Engineer: Our minibinder covers a patch of helix, strand and loop on an N-acetyltransferase domain-containing protein from Thermoprotei.

The target sequence is: MIKIIATFYFLRKMSKLSVQVEIKPINLENFEKIPLPCRSCIYWENPALFNEKLPEDDRIEIKKEWYRKTLNNYGICGKILFFRGQPVGYTKFAPPKYFRRLNDYDEKWLNELSEKIVFITCLYIKNSYRRKGFGSLLLKEIINELREREVKEVYTYARLGNPNNPSGPLSFWLKNGFTIVDLKVSGFPLVKKII

The starting binder is: MSEAEKILELLRRLLEILQKSGEEGYEELIERLIEALEAFENGDREKFIELLEIVAENAPPEYKAEFSELIKSAKSLTEEEFREFLEKLQSR

Backbone model:
């Protein structure tokens, strides 16, 4: 009796949390809602300019231009998770050719032109909102979106040993059905999910 | 071998077992290893070792020697060495 009541309360609490969540695709109108520091981060988009340590406003404009081009050439490539109207999560995903940084991880990505293969480069949840299931909700929404677009494989480089990694630790990806593809990059296992 | 190198070798062995188990479809083994990996990622050395020992007890015979070696490696590290290595990883 008590275990049944506690289980029901837990399930009802999880359902209530999900109702207060809204996940929106990123466009140029809501780009400014991307949480910092993600809005100014160009690590994946532009390695050369990332190394130059430009002012924040310049980096934000570079990221916005990346979104303008990628939205035009590919389509939806990012989502913002809102909790009670507050932007608390961010994700970015696209075929490998849209992420110049991937060549630094493995040269094979230089020649990967298929739009049936998508890389998730960011899956960020604000620190105070972590370990509440928001990362899994955001990931499920990405997978559903990509499945509808007939994507076949979804990849990411997990980060080993850092539970505060913005893109989620390795155990997070494995719990969500990703499997290890290779271990070529020390500390950054390549994982994939066939969808 | 330095403490950092010992921890990196331990991780490499663990991830290789996870990859191989996934290719072979050992779902229960994979699930328990993911729990151990989570304990490792949280810096909980004792939980990590406890979970590895449980896994080794029920593992297919071909994995038992690998788990024995992995457990021995984890036990050769002090709690402070384990925590300090993970803190360095987390600060990057």
């Amino acid at each position: 009796m008590i275990k049944i009541i506690a289980t029901f309360y837990f399930l009802r609490k999880m359902s209530k949390l999900s109702v207060q969540v809204e996940i929106k695709p990123i466009n140029l109108e809501n780009f400014e809602k991307i949480p910092l520091p993600c809005r100014s981060c160009i690590y994946w988009e532009n390695p050369a300019l990332f190394n130059e340590k430009l002012p924040e406003d310049d980096r934000i404009e570079i990221k916005k231009e990346w979104y303008r081009k990628t939205l035009n050439n590919y389509g939806i490539c990012g989502k913002i998770l809102f909790f009670r109207g507050q932007p608390v999560g961010y994700t970015k995903f696209a075929p490998p050719k849209y992420f110049r940084r991937l060549n630094d991880y493995d040269e094979k990505w230089l020649n990967e032109l298929s739009e049936k293969i998508v890389f998730i480069t960011c899956l960020y949840i604000k620190n105070s909102y972590r370990r509440k299931g928001f990362g899994s909700l955001l990931l499920k929404e990405i997978i559903n979106e990509l499945r509808e677009r007939e994507v076949k494989e979804v990849y990411t480089y997990a980060r080993l040993g850092n539970p505060n990694n913005p893109s989620g630790p390795l155990s997070f990806w494995l719990k969500n059905g990703f499997t290890i593809v290779d271990l070529k990059v020390s500390g950054f296992p390549l994982v994939k999910k066939i969808i | 071998m330095s403490e950092a190198e010992k921890i990196l070798e331990l991780l490499r062995r663990l991830l290789e077992i996870l990859q191989k188990s996934g290719e072979e479809g050992y779902e229960e083994l994979i699930e328990r290893l993911i729990e151990a990996l989570e304990a490792f990622e949280n810096g909980d050395r004792e939980k990590f070792i406890e979970l590895l020992e449980i896994v080794a007890e029920n593992a297919p015979p071909e994995y038992k020697a690998e788990f024995s070696e992995l457990i021995k490696s984890a036990k050769s590290l002090t709690e402070e060495e384990f925590r300090e290595f993970l803190e360095k990883l987390q600060s990057r």

How do they meet?

Analyst: All structures and binding changes here are computed, with nothing measured. The binder has 92 residues, so higher numbers belong to the target. Binder helix 1 lies against Leu160, Leu170, Ile180 and Leu183, helix 2 follows the target helix from Leu170 to Lys175, and helix 5 reaches the loop around Asn162. Each mutant is compared with the parent, the best design so far.

Engineer: What is the expected affinity change for Glu38 to Gln with Leu86 to Met?

Analyst: A large decrease, with no reliable binding arrangement. In the parent, Glu38 in helix 2 forms a salt bridge with Lys175, while Leu86 in helix 5 only grazes Gly161. Losing the negative charge is the likelier cause, though the mutations are not separated.

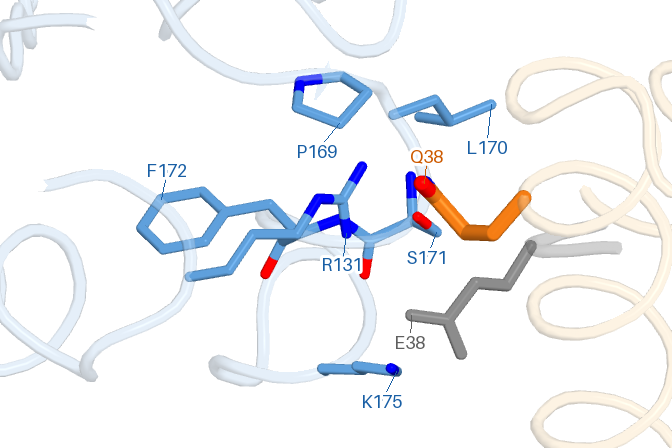
Glu38 to Gln laid onto the parent's pose near Ser171 and Lys175, with the old side chain gray, the new one orange and target residues blue. Throughout, dashed lines are the polar contacts of just the one model drawn; only those that persist from model to model count as bonds in the text.

Engineer: Would Phe67 to Ile with Glu84 to Ala leave binding unaffected?

Analyst: Yes, essentially, in the prediction. These positions, in helices 4 and 5, have no lasting target contact before or after. The parent stays.

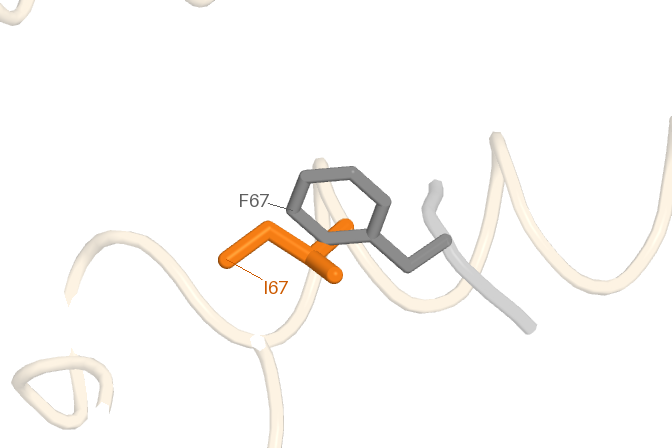
Phe67 to Ile, with no target residue close enough to draw.

Engineer: Does Leu37 to Ser with Glu41 to Ile improve binding?

Analyst: No, predicted binding is far worse, and the pose becomes uncertain. In helix 2, Leu37 rests against Leu170 and Ser171, while Glu41 hydrogen-bonds to the backbone of both and to the Ser171 side chain. Serine offers little nonpolar surface, and isoleucine's side chain cannot hydrogen-bond. Either loss could be responsible.

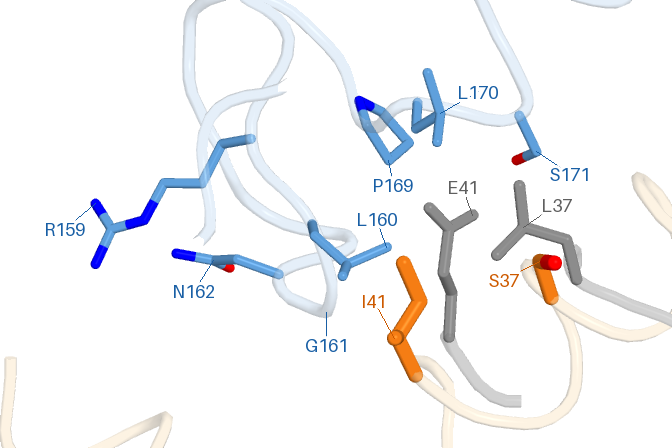
Leu37 to Ser and Glu41 to Ile laid onto the parent's pose near Leu160, Pro169, Leu170 and Ser171.

Engineer: Your verdict on Asn42 to Asp with Ser91 to Asn: help, hindrance or neither?

Analyst: A large predicted help. Asn42 in helix 2 only brushes Arg131 and Pro163, whereas the similarly sized but negative Asp42 forms a salt bridge with Arg131. Position 91 makes no steady contact either way. Helix 1 also adjusts, with Arg12 meeting Leu170 and Pro189, and Glu16 replacing Leu15 against Ile180. The salt bridge is a plausible cause, but both mutations enter the new parent together.

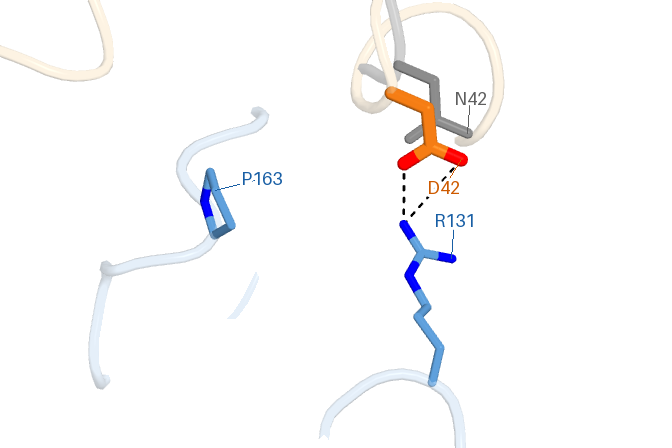
Asn42 to Asp beside Arg131 and Pro163.

Engineer: Gain, loss or no change from Glu16 to Arg with Glu38 to Asp?

Analyst: A large predicted loss, without a dependable pose. Glu16 lies against Ile180 and Leu183, where a long, positive arginine may fit poorly. Aspartate keeps the charge at 38 but is one carbon shorter, so it may struggle to reach Lys175 and Ser171. I cannot divide the blame.

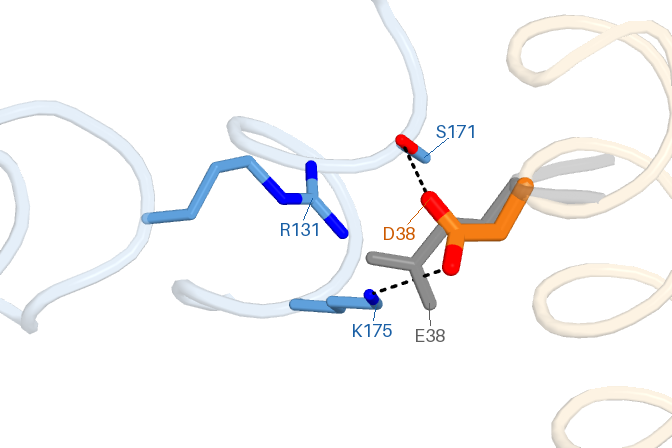
Glu38 to Asp with Arg131, Ser171 and Lys175.

Engineer: Can you tell me whether Glu16 to Met alone improves affinity?

Analyst: Yes, predicted affinity improves. Met16 keeps the contacts with Ile180 and Leu183 and adds Asp182. A flexible, nonpolar side chain probably suits this greasy patch better than a charged one, which must shed water to lie there. This mutant becomes the parent.

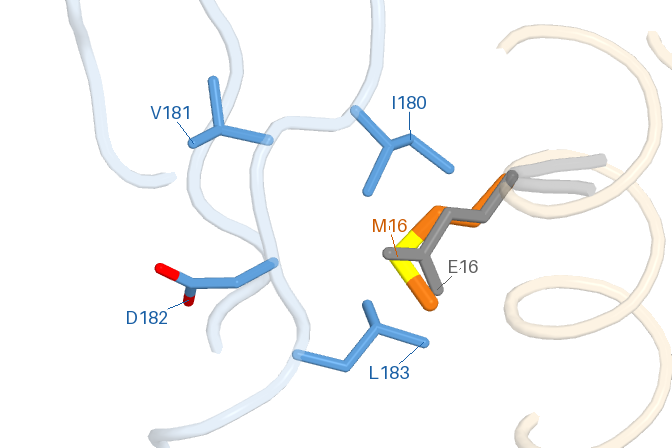
Glu16 to Met beside Ile180, Val181, Asp182 and Leu183.

Engineer: What affinity change is expected for Glu41 to Lys with Leu89 to Ala?

Analyst: A steep decrease, and the binder has no trustworthy placement. Glu41 touches Leu160 and Pro169 and hydrogen-bonds to Leu170 and Ser171. Backbone NH groups at the start of a helix welcome a carboxylate, and lysine cannot accept their hydrogen bonds. Alanine also shortens the helix 5 side chain that covers Leu160, so both mutations may contribute.

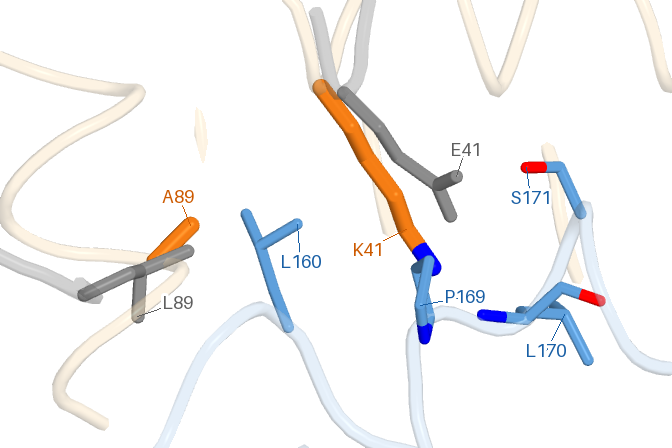
Glu41 to Lys and Leu89 to Ala laid onto the parent's pose near Leu160, Pro169, Leu170 and Ser171.

Engineer: Is it true that Ile17 to Thr with Ile30 to Tyr leaves binding unaffected?

Analyst: No, binding is predicted to rise. Neither isoleucine has a steady target contact, nor does Thr17 in helix 1, but the larger Tyr30 in helix 2 just reaches Leu174 and Phe178. Gln19 gains contact with Ile180 and Arg92 hydrogen-bonds to the Ser186 backbone, while the Met16 contact with Asp182 and the Lys20 bond to Val181 disappear. The gain may reflect this resettling as much as the ring itself. Both mutations join the parent.

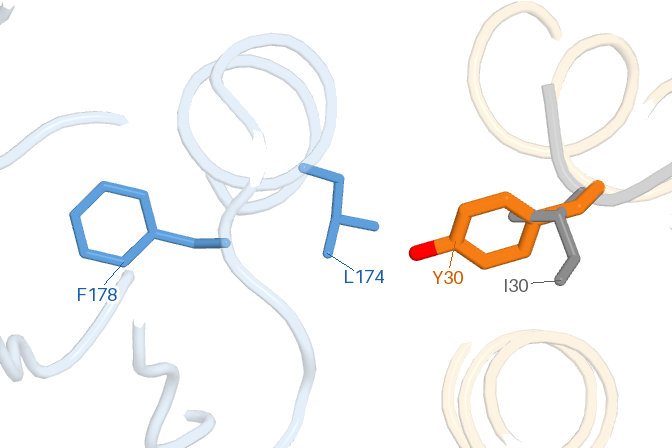
Ile30 to Tyr beside Leu174 and Phe178.

Engineer: Does Arg32 to Lys with Glu35 to Asp improve binding?

Analyst: No, it is computed as roughly neutral, so the parent stays. Both sit in helix 2. Position 32 remains clear of the target, while Asp35 gains a salt bridge with Lys175. That lysine already pairs with Glu38, so another partner may add little.

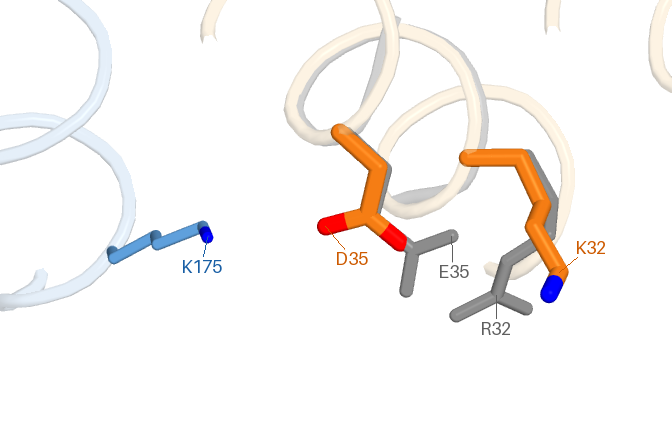
Glu35 to Asp and Arg32 to Lys, with Lys175.

Engineer: Is Glu31 to Lys a help, a hindrance or neither?

Analyst: A predicted hindrance. Neither side chain at this helix 2 position holds a target contact, so direct contacts do not explain it. The Arg92 bond to Ser186 is lost, and the charge reversal might also act at a distance.

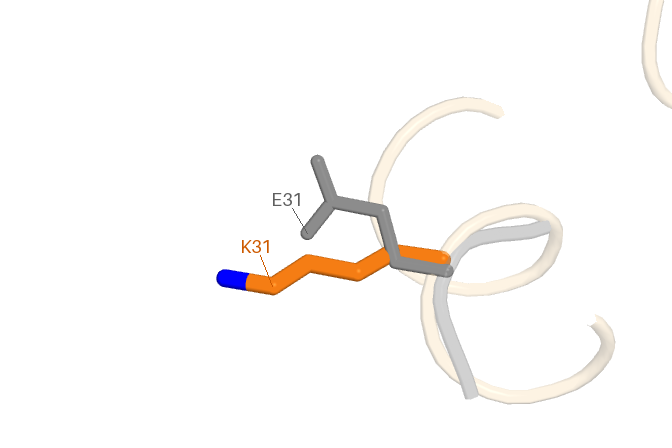
Glu31 to Lys, with no target residue near enough to show.

Engineer: Gain, loss or no change from Met1 to Gln?

Analyst: No real change is predicted. The binder's first residue stays off the interface in both forms, and the parent is kept.

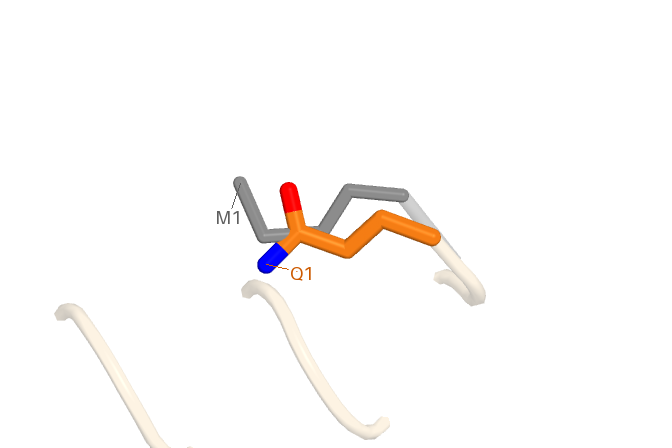
Met1 to Gln, with no target residue within drawing range.

Engineer: Tell me whether Glu66 to Asp with Gln90 to Gly improves affinity.

Analyst: No, predicted affinity drops. Position 66 in helix 4 stays out of contact. Gln90 in helix 5 skims Leu160, Gly161 and Asn162, while Gly90 skims Leu160, Asn165, Gly187 and Phe188. Leu89 gains Gly187, but Arg92 loses its Ser186 bond and Glu38 leaves Ser171. Glycine may loosen the helix end, though these shifts give no clear cause.

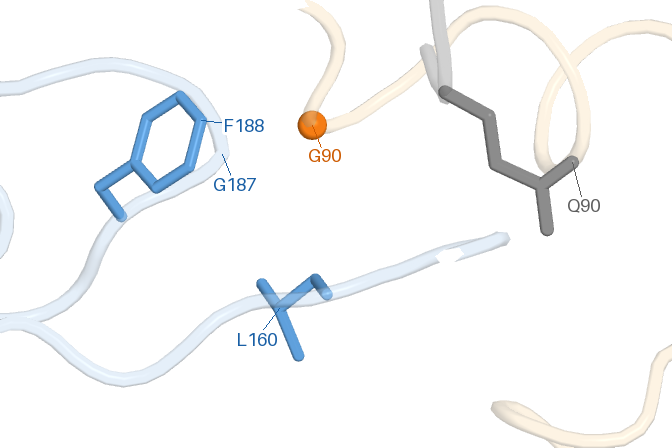
Gln90 to Gly, with the old binder laid onto the new pose near Leu160, Gly187 and Phe188.

Engineer: What is the expected affinity change for Arg12 to Leu?

Analyst: None to speak of. Arg12 in helix 1 lies against Leu170, Leu183 and Pro189, while Leu12 touches Leu160 and Leu183, seemingly an even trade of nonpolar contact. The Arg92 bond to Ser186 goes here too, so its loss need not be costly. The parent stays.

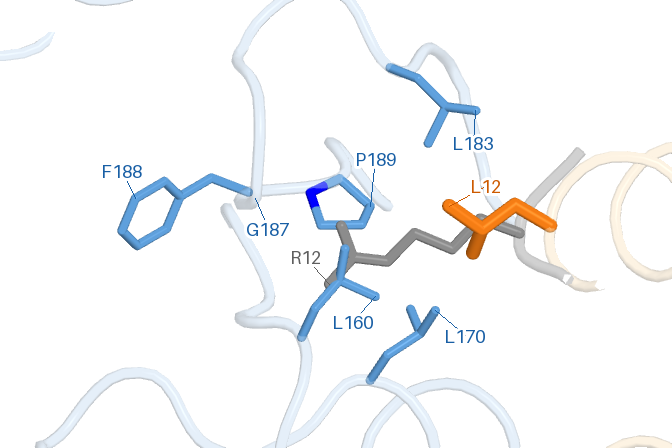
Arg12 to Leu among Leu160, Leu170, Leu183 and Pro189.

Engineer: Would changing Asp42 back to Asn leave binding unaffected?

Analyst: No, modelled binding drops. Asn42 still hydrogen-bonds to Arg131, but the salt bridge is gone. This single mutation isolates position 42 and suggests that its charge supplies at least part of the earlier gain.

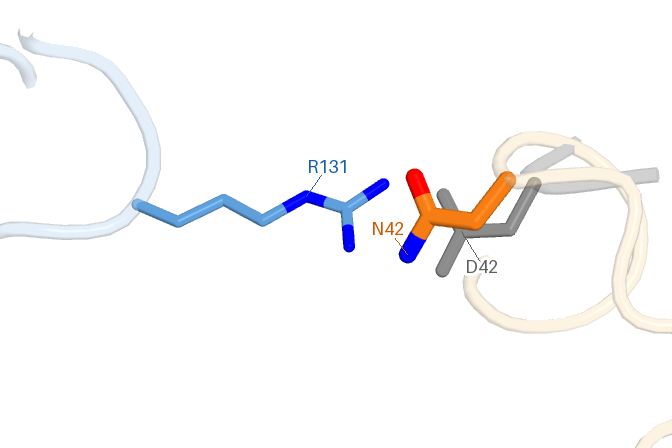
Asp42 to Asn beside Arg131.

Engineer: Does Ile34 to Leu improve binding?

Analyst: No, it makes predicted binding much worse. Ile34 in helix 2 fits against Ser171, Leu174 and Lys175. Leucine keeps Leu174 and Lys175 but loses Ser171, as does Glu38, and new contacts by Leu15, Phe40 and Glu41 do not compensate. The two side chains are the same size but branch at different carbons, so I infer that shape matters here.

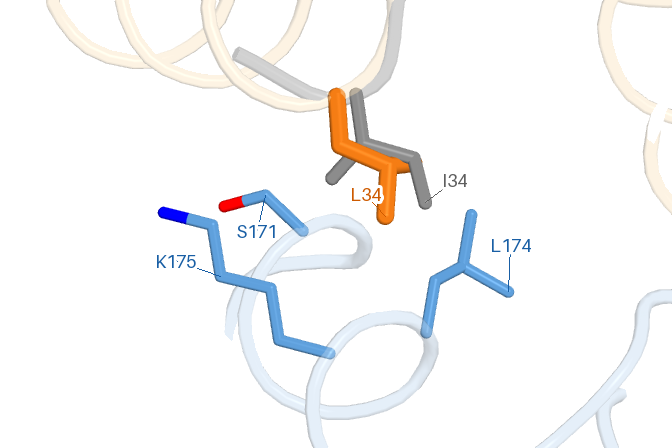
Ile34 to Leu against Ser171, Leu174 and Lys175.

Engineer: What is your verdict on Arg12 to Ser with Leu86 to Tyr?

Analyst: A hindrance, as modelled. Ser12 keeps only Leu183, perhaps being too small to cover what arginine or leucine can. Position 86 swaps a faint touch on Leu160 for one on Pro163. Leu89 leaves Leu160, Glu41 loses its Leu170 backbone bond, and Arg92 nears the like-charged Arg159. Either mutation could drive the decline.

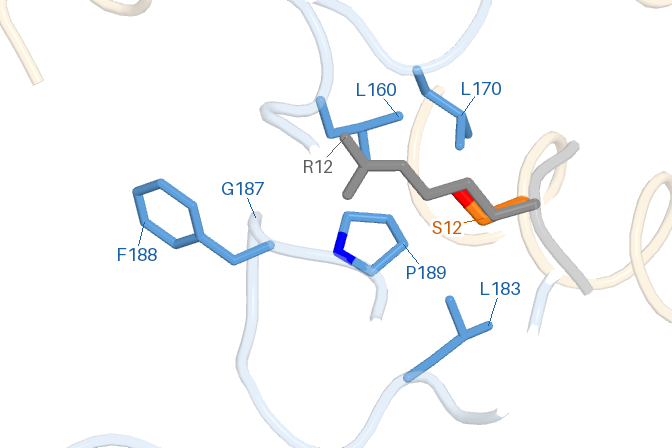
Arg12 to Ser near Leu160, Leu170, Leu183 and Pro189.

Engineer: Gain, loss or no change from Leu86 to Val with Gln90 to Gly?

Analyst: Essentially no predicted change, although the pose shifts. Light contacts around Leu160 give way to backbone hydrogen bonds from Val86 to Asn162 and from Gly90 to Asn165. Asn91 also bonds to Asn162, while Leu89 leaves Leu160. The exchanges appear to balance, so Gly90 is tolerated in this setting. The parent stays.

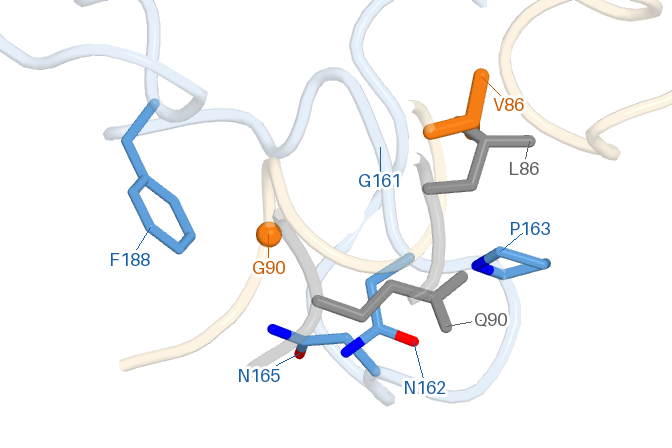
Leu86 to Val and Gln90 to Gly, with the old binder laid onto the new pose near Asn162, Pro163 and Asn165.

Engineer: Which design is best overall?

Analyst: The one carrying Glu16 to Met, Ile17 to Thr, Ile30 to Tyr, Asn42 to Asp and Ser91 to Asn. It is predicted to bind far better than the start, with a confidently modelled interface.

Its sequence is: MSEAEKILELLRRLLMTLQKSGEEGYEELYERLIEALEAFEDGDREKFIELLEIVAENAPPEYKAEFSELIKSAKSLTEEEFREFLEKLQNR

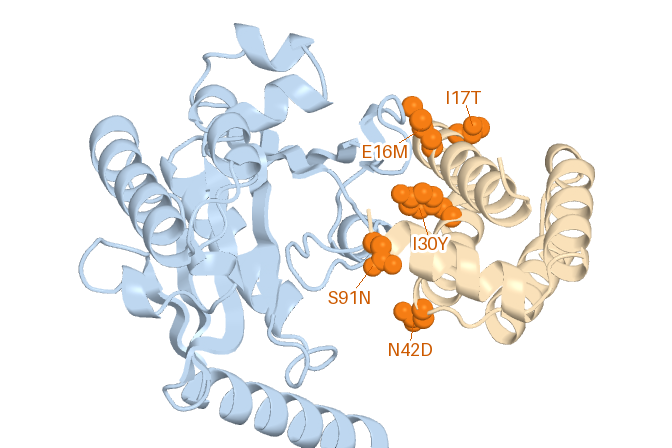
The final complex, with the target pale blue, the binder pale orange and side chains that differ from the start as orange spheres.

Engineer: What does this target want from a binder?

Analyst: The predictions favor a closely fitted helix 2, with isoleucine at 34 against Ser171, Leu174 and Lys175, and a negative charge at 42 for Arg131. They also favor keeping Leu37 against Leu170, Glu38 paired with Lys175, and Glu41 bonded to Leu170 and Ser171, though that evidence comes from double mutants. On helix 1, they favor nonpolar methionine at 16 over Ile180 and Leu183, and a sizeable side chain at 12, either arginine or leucine. Tyr30 and Thr17 are supported only as a pair. Helix 5 seems more adaptable.

They argue against leucine at 34, lysine at 31 and removing the charge at 42, and, less certainly, against shrinking 12 or 37, putting arginine at 16, or replacing the glutamates at 38 and 41.